The target is DDB1- and CUL4-associated factor 7.

Target sequence: MTGQVLGRVNLVNGHVKTQLIAHDKEVYDIAFSRAGGGKDMFASVGVDGSVRMFDLRHLEHSTIIYEDPQHHPLLRLAWNKQDPNYLATFAMDASEVIILDVRSPCAPVARLNNHRACVNGIAWAPHSSCHICTAADDHQALIWDIQQMPRAIEDPILAYTAEGEINQIQWACTQPDWIAICYNNCLEILRV

Starting minibinder sequence: MIDFEKIIKALKEQGIDADHLKVEDDSESVQAELIAKLLDVLSESSLTATIDEDGNVKFKPIN

Predicted complex (target, then binder):
């Protein structure tokens, strides 16, 4: 084990100036909170299976808000665009997406379990705190409504089947009715 | 992997305003932001895009 946590991240215009190891091992993704104008808080995930939250004003302090019980690597994360208390993440090779509340660390507040293959992407809706989309190797893009949390979220509200494994998904910045999926050499847009 | 620079160039060649779309690096967060902005442009133009075997961009109307 040669990974280590670096206590300092220097970010300019959303660009990491130095290679940062914010965890015990390599970092796979970083996301910024929109709170405070998007300049104060970010979270990271990586090989060590943890989600860690950092305050750019006090980088010597970090908070672990989630640790995978078996330390499976966490591949991506997304910060809710309307409610900064919520993050979504998923482990490498997992078919489940978990929702985290930064105020109640340790355990997910919801689990989105419907995909039949590895999840590759997540994105929150730009104008709703309750809608998230997920995409996976099962060719499915799914839209979830999590308004009933903490009640279990049993099924997505919309599903689209692409002609290949979906490796990226994103919600439009200004037009909340639209998502994009990427599979093979195709970028397809979908009205939701 | 989709070559986003080619899609942006093809949009500009069709007279569609895409000057705000920039491919800065390959990091996941930068690509996610680019895809979201590109999605706004494509949805307003009622288009979707593919890249053929020769690397050329083909636009297709949204059904």
């Amino acid at each position: 084990m040669t990974g280590q946590v670096l206590g300092r991240v220097n970010l300019v215009n959303g660009h990491v100036k130095t290679q940062l190891i914010a965890h015990d091992k390599e970092v796979y993704d970083i996301a910024f909170s929109r709170a405070g104008g998007g300049k104060d808080m970010f979270a990271s995930v990586g090989v060590d299976g943890s989600v860690r939250m950092f305050d750019l004003r006090h980088l010597e302090h970090s908070t672990i808000i989630y640790e995978d019980p078996q330390h499976h690597p966490l591949l991506r994360l997304a910060w809710n665009k309307q409610d900064p208390n919520y993050l979504a993440t998923f482990a490498m090779d997992a078919s489940e997406v978990i929702i985290l509340d930064v105020r109640s660390p340790c355990a997910p507040v919801a689990r989105l379990n419907n995909h039949r293959a590895c999840v590759n992407g997540i994105a929150w809706a730009p104008h709703s705190s309750c809608h998230i989309c997920t995409a996976a190797d099962d060719h499915q893009a799914l839209i979830w409504d999590i308004q009933q949390m903490p009640r279990a979220i049993e099924d997505p509200i919309l599903a689209y089947t692409a002609e290949g494994e979906i490796n990226q998904i994103q919600w439009a910045c200004t037009q909340p009715d639209w998502i994009a999926i990427c599979y093979n050499n195709c970028l397809e847009i979908l009205r939701v | 992997m989709i070559d986003f620079e080619k899609i942006i160039k093809a949009l500009k060649e069709q007279g569609i305003d895409a000057d705000h779309l920039k491919v800065e690096d390959d990091s996941e967060s930068v690509q996610a932001e680019l895809i979201a902005k590109l999605l706004d442009v494509l949805s307003e133009s009622s288009l979707t895009a593919t890249i053929d075997e020769d690397g050329n961009v083909k636009f297709k109307p949204i059904n």

All structures and binding effects here are model predictions, and experiments might show something different.

## Trial 1

The binder receives Phe4Leu + Ala36Trp + Leu39Phe. Phe4, in helix 1, grazes target Cys182 and Leu187. In helix 2, Ala36 brushes target Gln170 and Cys173, while Leu39 rests against Trp171, Ala172, Trp178, Ile179, Ala180 and Ile189. The combination is predicted to be deleterious, and the parent sequence stays. No reliable complex emerges. Larger rings may crowd the helix, but no single mutation can be blamed.

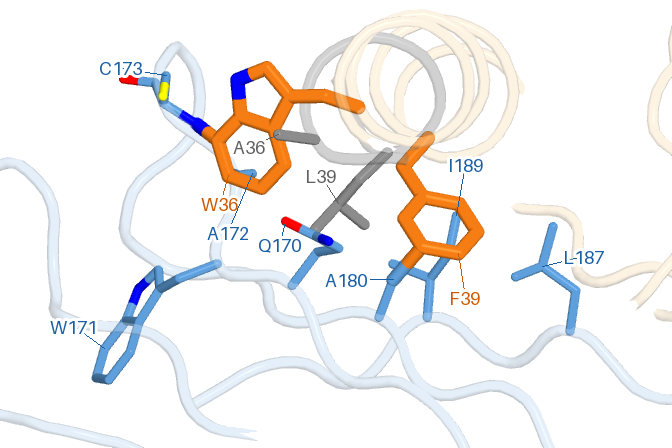
Leu39Phe and Ala36Trp near target Gln170, Ala172 and Ile189, with old side chains gray, new ones orange and target residues blue. These views use one predicted model apiece and draw its polar contacts as dashes; the text follows the consensus of the predictions, so the two can differ.

## Trial 2

Met1Ala shortens the binder's first residue, which just reaches target Asn185. The mutation is predicted to be neutral and is not kept. Alanine makes the same glancing contact, so the long side chain probably adds little.

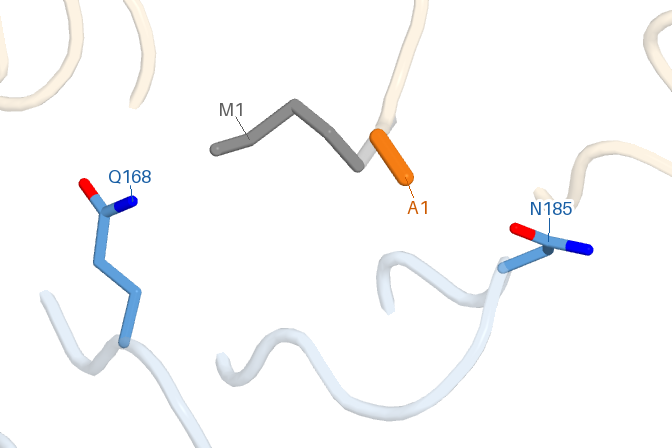
Met1Ala with target Gln168 and Asn185.

## Trial 3

Asp25Asn removes a charge from a binder loop with no persistent target contact. By the model, binding is about equally likely, so Asp25 remains. Asparagine also stays clear, although binder Glu28 and Leu39 stop packing against target Arg76 and Trp171, respectively. The charge appears dispensable.

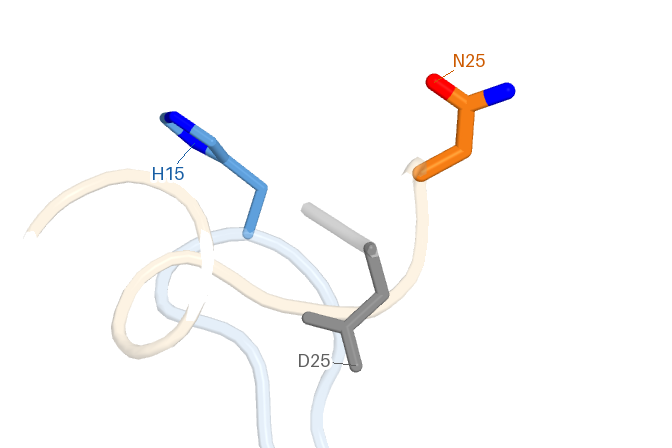
Asp25Asn with target His15.

## Trial 4

Glu28Leu + Ala32Val + Asp40Asn alters the binder's helix 2. Glu28 forms a salt bridge with target Arg76, Ala32 skims Gln170, and Asp40 hydrogen-bonds to the loop at Cys173 and Thr174. This variant is less likely to bind, by the model, and is dropped. Its placement is uncertain. Weakened loop bonds or valine's poor fit in helices could contribute, but the effects cannot be separated.

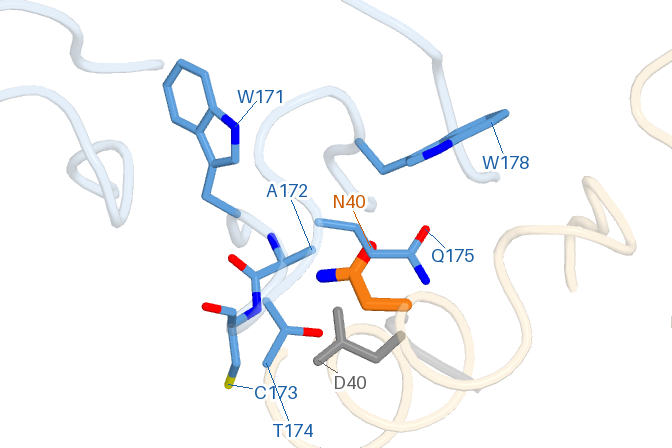
Asp40Asn, laid onto the parent's pose, with target Cys173, Thr174 and Gln175.

## Trial 5

Next comes Phe4Tyr + Lys37Phe + Thr48Ser. Binder Phe4 lightly touches target Cys182 and Leu187, Lys37 in helix 2 has no regular partner, and Thr48 in strand 1 grazes target Ile189. The set is predicted to be deleterious and is discarded. The model cannot place it convincingly, and the sparse original contacts do not explain why.

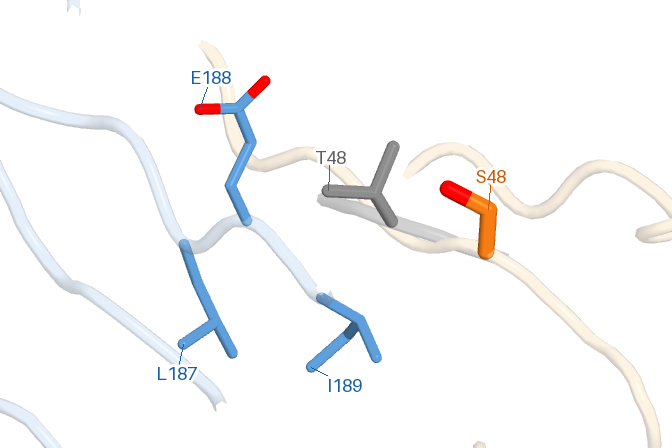
Thr48Ser with target Leu187, Glu188 and Ile189.

## Trial 6

Glu28Asp shortens the binder side chain paired with target Arg76. The predicted effect is neutral, leaving the parent sequence in place. Aspartate preserves both the packing and the salt bridge, suggesting that this arginine accommodates either length.

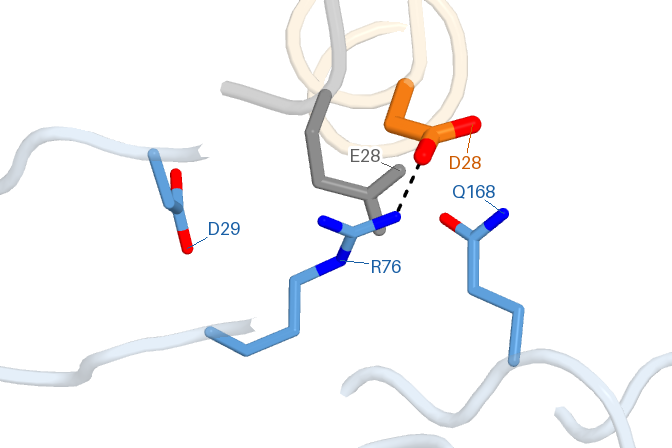
Glu28Asp with target Asp29, Arg76 and Gln168.

## Trial 7

Leu47Met changes a residue in the binder's strand 1 that scarcely meets target Ile189. It is predicted to be neutral, and leucine stays. Methionine is just as peripheral, which probably explains why the two hydrophobic residues are interchangeable.

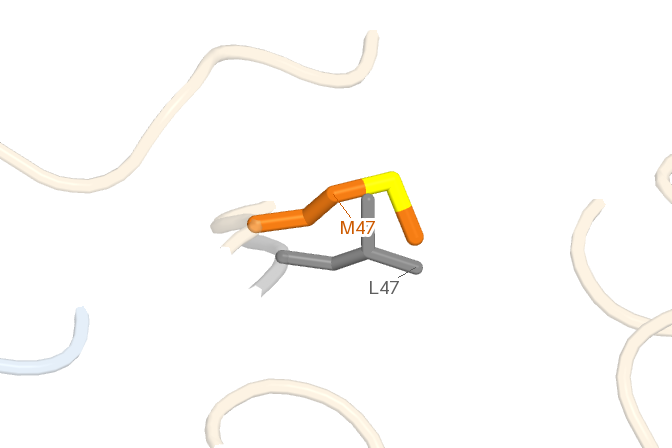
Leu47Met, with no target residue close enough to be drawn.

## Trial 8

Leu42His replaces a leucine in the binder's helix 2 that leans on target Ile189. By the model, the variant is less likely to bind, and it is set aside. No dependable pose is found. A polar, flat imidazole is probably a poor partner for this aliphatic surface.

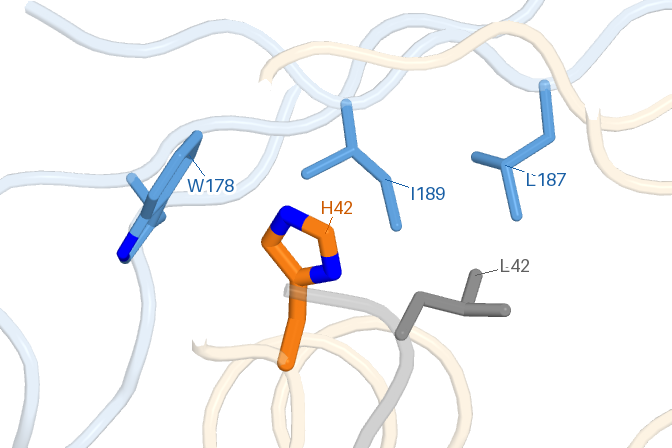
Leu42His with target Trp178, Leu187 and Ile189.

## Trial 9

Ile35Met acts where the binder's helix 2 lies against target Gln168, Gln170 and Cys182. The mutation is predicted to be beneficial and enters the parent sequence. Methionine keeps those partners and adds Ile169, Ala180 and Ile181, so a longer, unbranched chain seems to follow these strands more closely. Binder Phe4 also settles against target Leu187, and Asp40 gains a hydrogen bond to the target's Gln175 backbone.

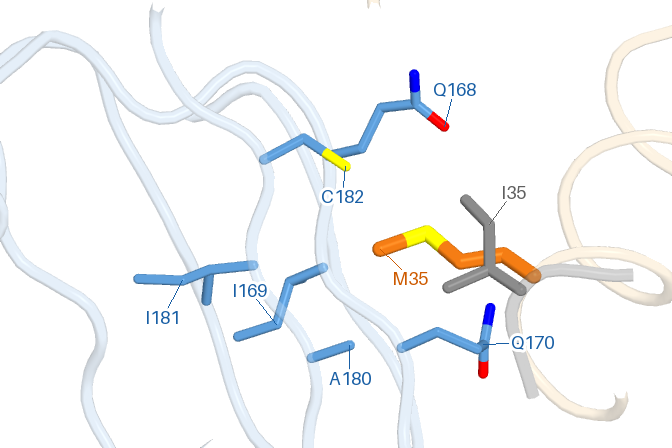
Ile35Met with target Gln168, Ile169, Gln170, Ala180, Ile181 and Cys182.

## Trial 10

Asp52Gln neutralizes a residue in the binder's strand 1 that brushes target Asn185. The model finds binding about as likely as before, and the parent sequence is retained. Glutamine has no lasting target contact, implying that the original one matters little.

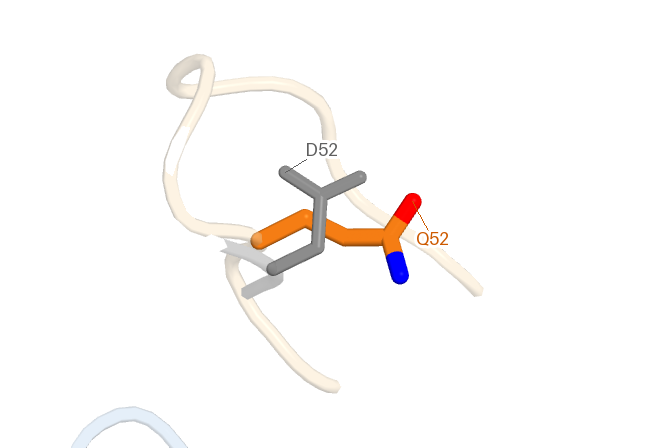
Asp52Gln, with no target residue near enough to show.

## Trial 11

Glu28Pro removes the acid that pairs with target Arg76, early in the binder's helix 2. The change is predicted to be beneficial and is carried forward. Proline packs against target Asp29 and Arg76, so the salt bridge is evidently not required. The ring may steady the helix's first turn while removing a negative charge near Asp29.

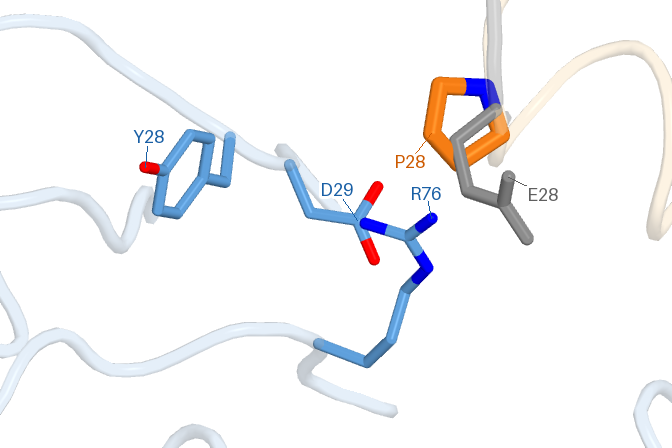
Glu28Pro with target Tyr28, Asp29 and Arg76.

## Trial 12

Phe4Ala strips away a binder ring that now lies against target Gln168, Cys182 and Leu187. The variant is less likely to bind, by the model, so Phe4 stays. Alanine makes no sustained contact, binder Ile7 leaves target Leu187, and binder Met35 shifts from Gln168 and Ile169 toward Leu187. Despite new contacts elsewhere, the ring seems needed to organize this hydrophobic cluster.

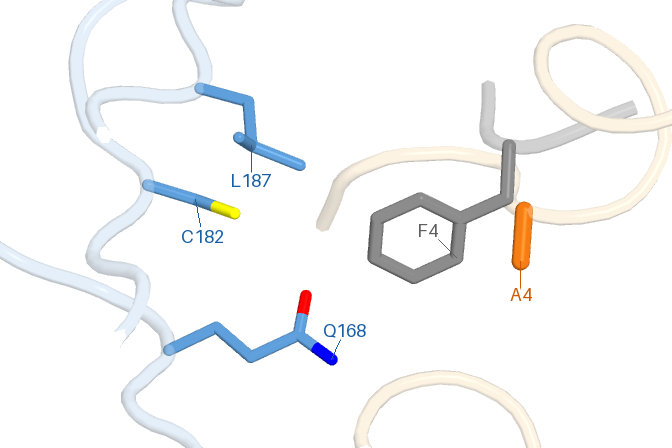
Phe4Ala with target Gln168, Cys182 and Leu187.

## Trial 13

Asp40Phe replaces the binder carboxylate that hydrogen-bonds to the backbone of target Cys173, Thr174 and Gln175, and to the Thr174 side chain. It is predicted to be strongly deleterious and is rejected. The model yields no trustworthy complex. A phenyl ring cannot supply these bonds and may also collide with the loop.

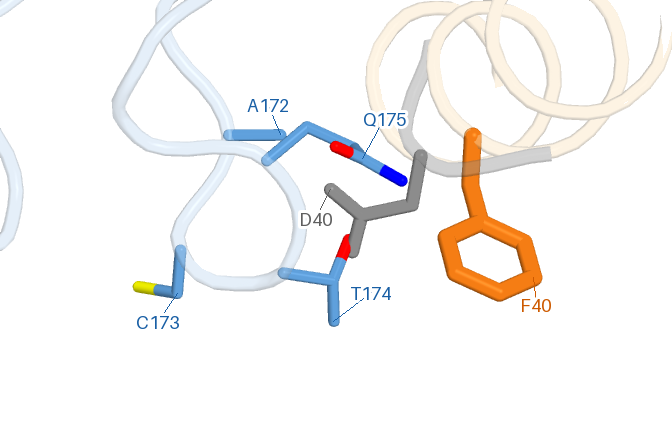
Asp40Phe with target Ala172, Cys173, Thr174 and Gln175.

## Trial 14

The binder takes Ile2Met + Gln31Arg + Ala32Arg. Ile2, in the N-terminal loop, sits against target Cys182, Cys186 and Leu187. In helix 2, Gln31 has no stable partner, and the Ala32 backbone hydrogen-bonds to target Gln170. Together they are predicted to be beneficial, and all join the parent sequence.

Met2 additionally reaches target Asn185, and Arg31 hydrogen-bonds to Gln168. Arg32 retains the backbone bond while adding a salt bridge to target Asp29 and a hydrogen bond to the Ile30 backbone. Binder Phe4 loses target Cys182. The new polar links plausibly help, though no mutation is tested alone.

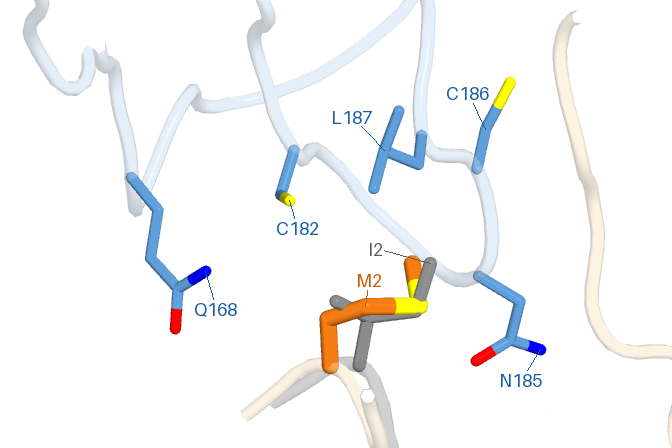
Ile2Met with target Cys182, Asn185, Cys186 and Leu187.

## Trial 15

Ser43Val changes a serine in the binder's helix 2 that hydrogen-bonds to target Gln175 and touches Trp178. By the model, this variant is more likely to bind, and it becomes the parent sequence. Valine trades the hydrogen bond for packing against both residues, and its methyl groups probably suit the indole better. Binder Thr48 gains contact with target Ile189, while Phe4, Met35 and Leu39 each lose some packing.

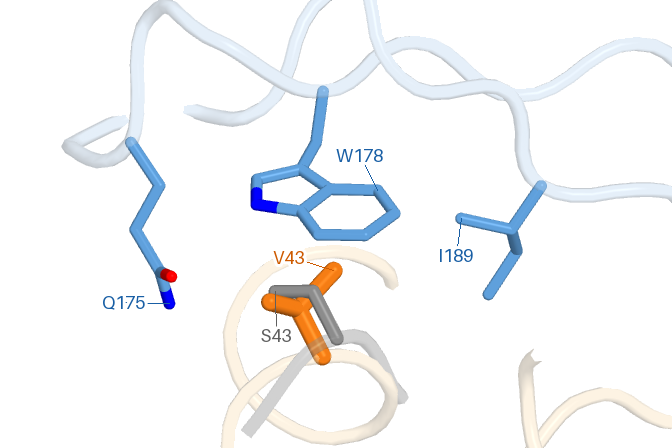
Ser43Val with target Gln175, Trp178 and Ile189.

## Trial 16

In Met1Pro + Ser29Ala + Arg31Gln, the outgoing binder Met1 grazes target Gln168, Ser29 in helix 2 skims target Asp29 and Ile30, and Arg31 hydrogen-bonds to Gln168. The set is predicted to be neutral and is not adopted. Pro1 and Ala29 remain marginal, and Gln31 loses the bond. That bond may be dispensable, or offset by binder Phe4 packing against target Gln168 and Cys182.

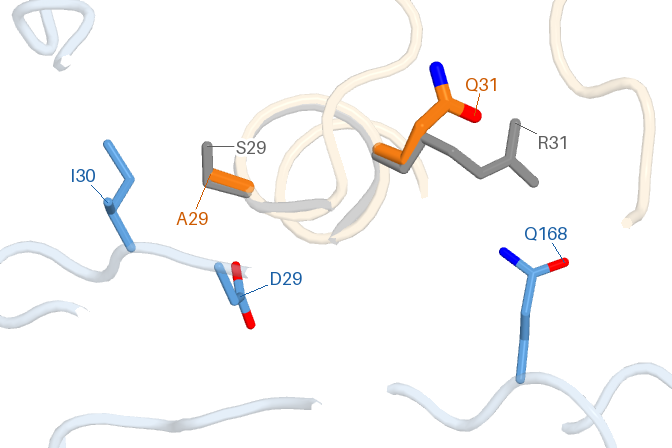
Ser29Ala and Arg31Gln with target Asp29, Ile30 and Gln168.

## Trial 17

Leu39Ala trims a residue in the binder's helix 2 that contacts target Ala172, Ile179, Ala180 and Ile189. The mutation is predicted to be beneficial and is kept. Alanine packs only against Ala172, but binder Phe4 and Leu38 now engage target Leu187, and Met35 regains Ile181. Binder Arg32 loses its backbone bond to target Gln170, and Thr48 its packing on Ile189. A smaller side chain may let the helix sit closer, consistent with the setback when Leu39Phe accompanied other mutations.

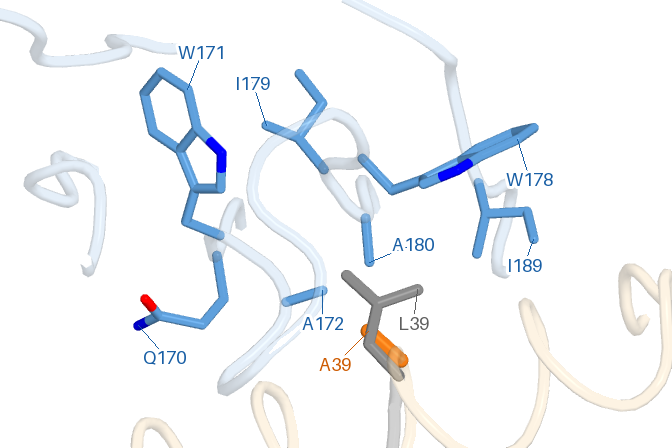
Leu39Ala with target Ala172, Ile179, Ala180 and Ile189.

## The resulting design

The best design carries Ile2Met + Glu28Pro + Gln31Arg + Ala32Arg + Ile35Met + Leu39Ala + Ser43Val. By the model, it is far more likely to bind than the starting sequence, and its interface is predicted with confidence.

Final sequence: MMDFEKIIKALKEQGIDADHLKVEDDSPSVRRELMAKLADVLVESSLTATIDEDGNVKFKPIN

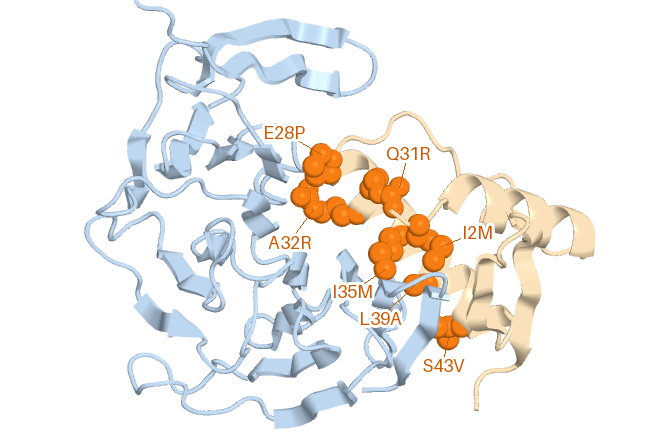
The final complex, with the target pale blue, the binder pale orange and side chains that differ from the start as orange spheres.

The predictions favor hydrophobic cover for the target's strands. Binder Met2, Phe4, Ile7 and Leu38 gather around target Leu187, while flexible Met35 spans Gln168 to Gln170, Ala180 and Ile181. Aliphatic binder Leu42 and Val43 cover target Ile189 and Trp178, and a small residue at binder position 39 suits Ala172.

Polar contacts flank this core. Binder Asp40 grips the target loop at Cys173 and Thr174, and the backbones of binder Ala49 and Ile51 pair with target Leu187 and Asn185. Near target Asp29, the model favors proline at binder position 28; Arg32 supplies a complementary charge, though its separate value is untested.

Binder positions 1, 25, 47 and 52 tolerate the substitutions tried. The predictions argue against shrinking binder Phe4 to alanine, placing histidine at position 42 and, most strongly, replacing Asp40 with a bulky nonpolar ring.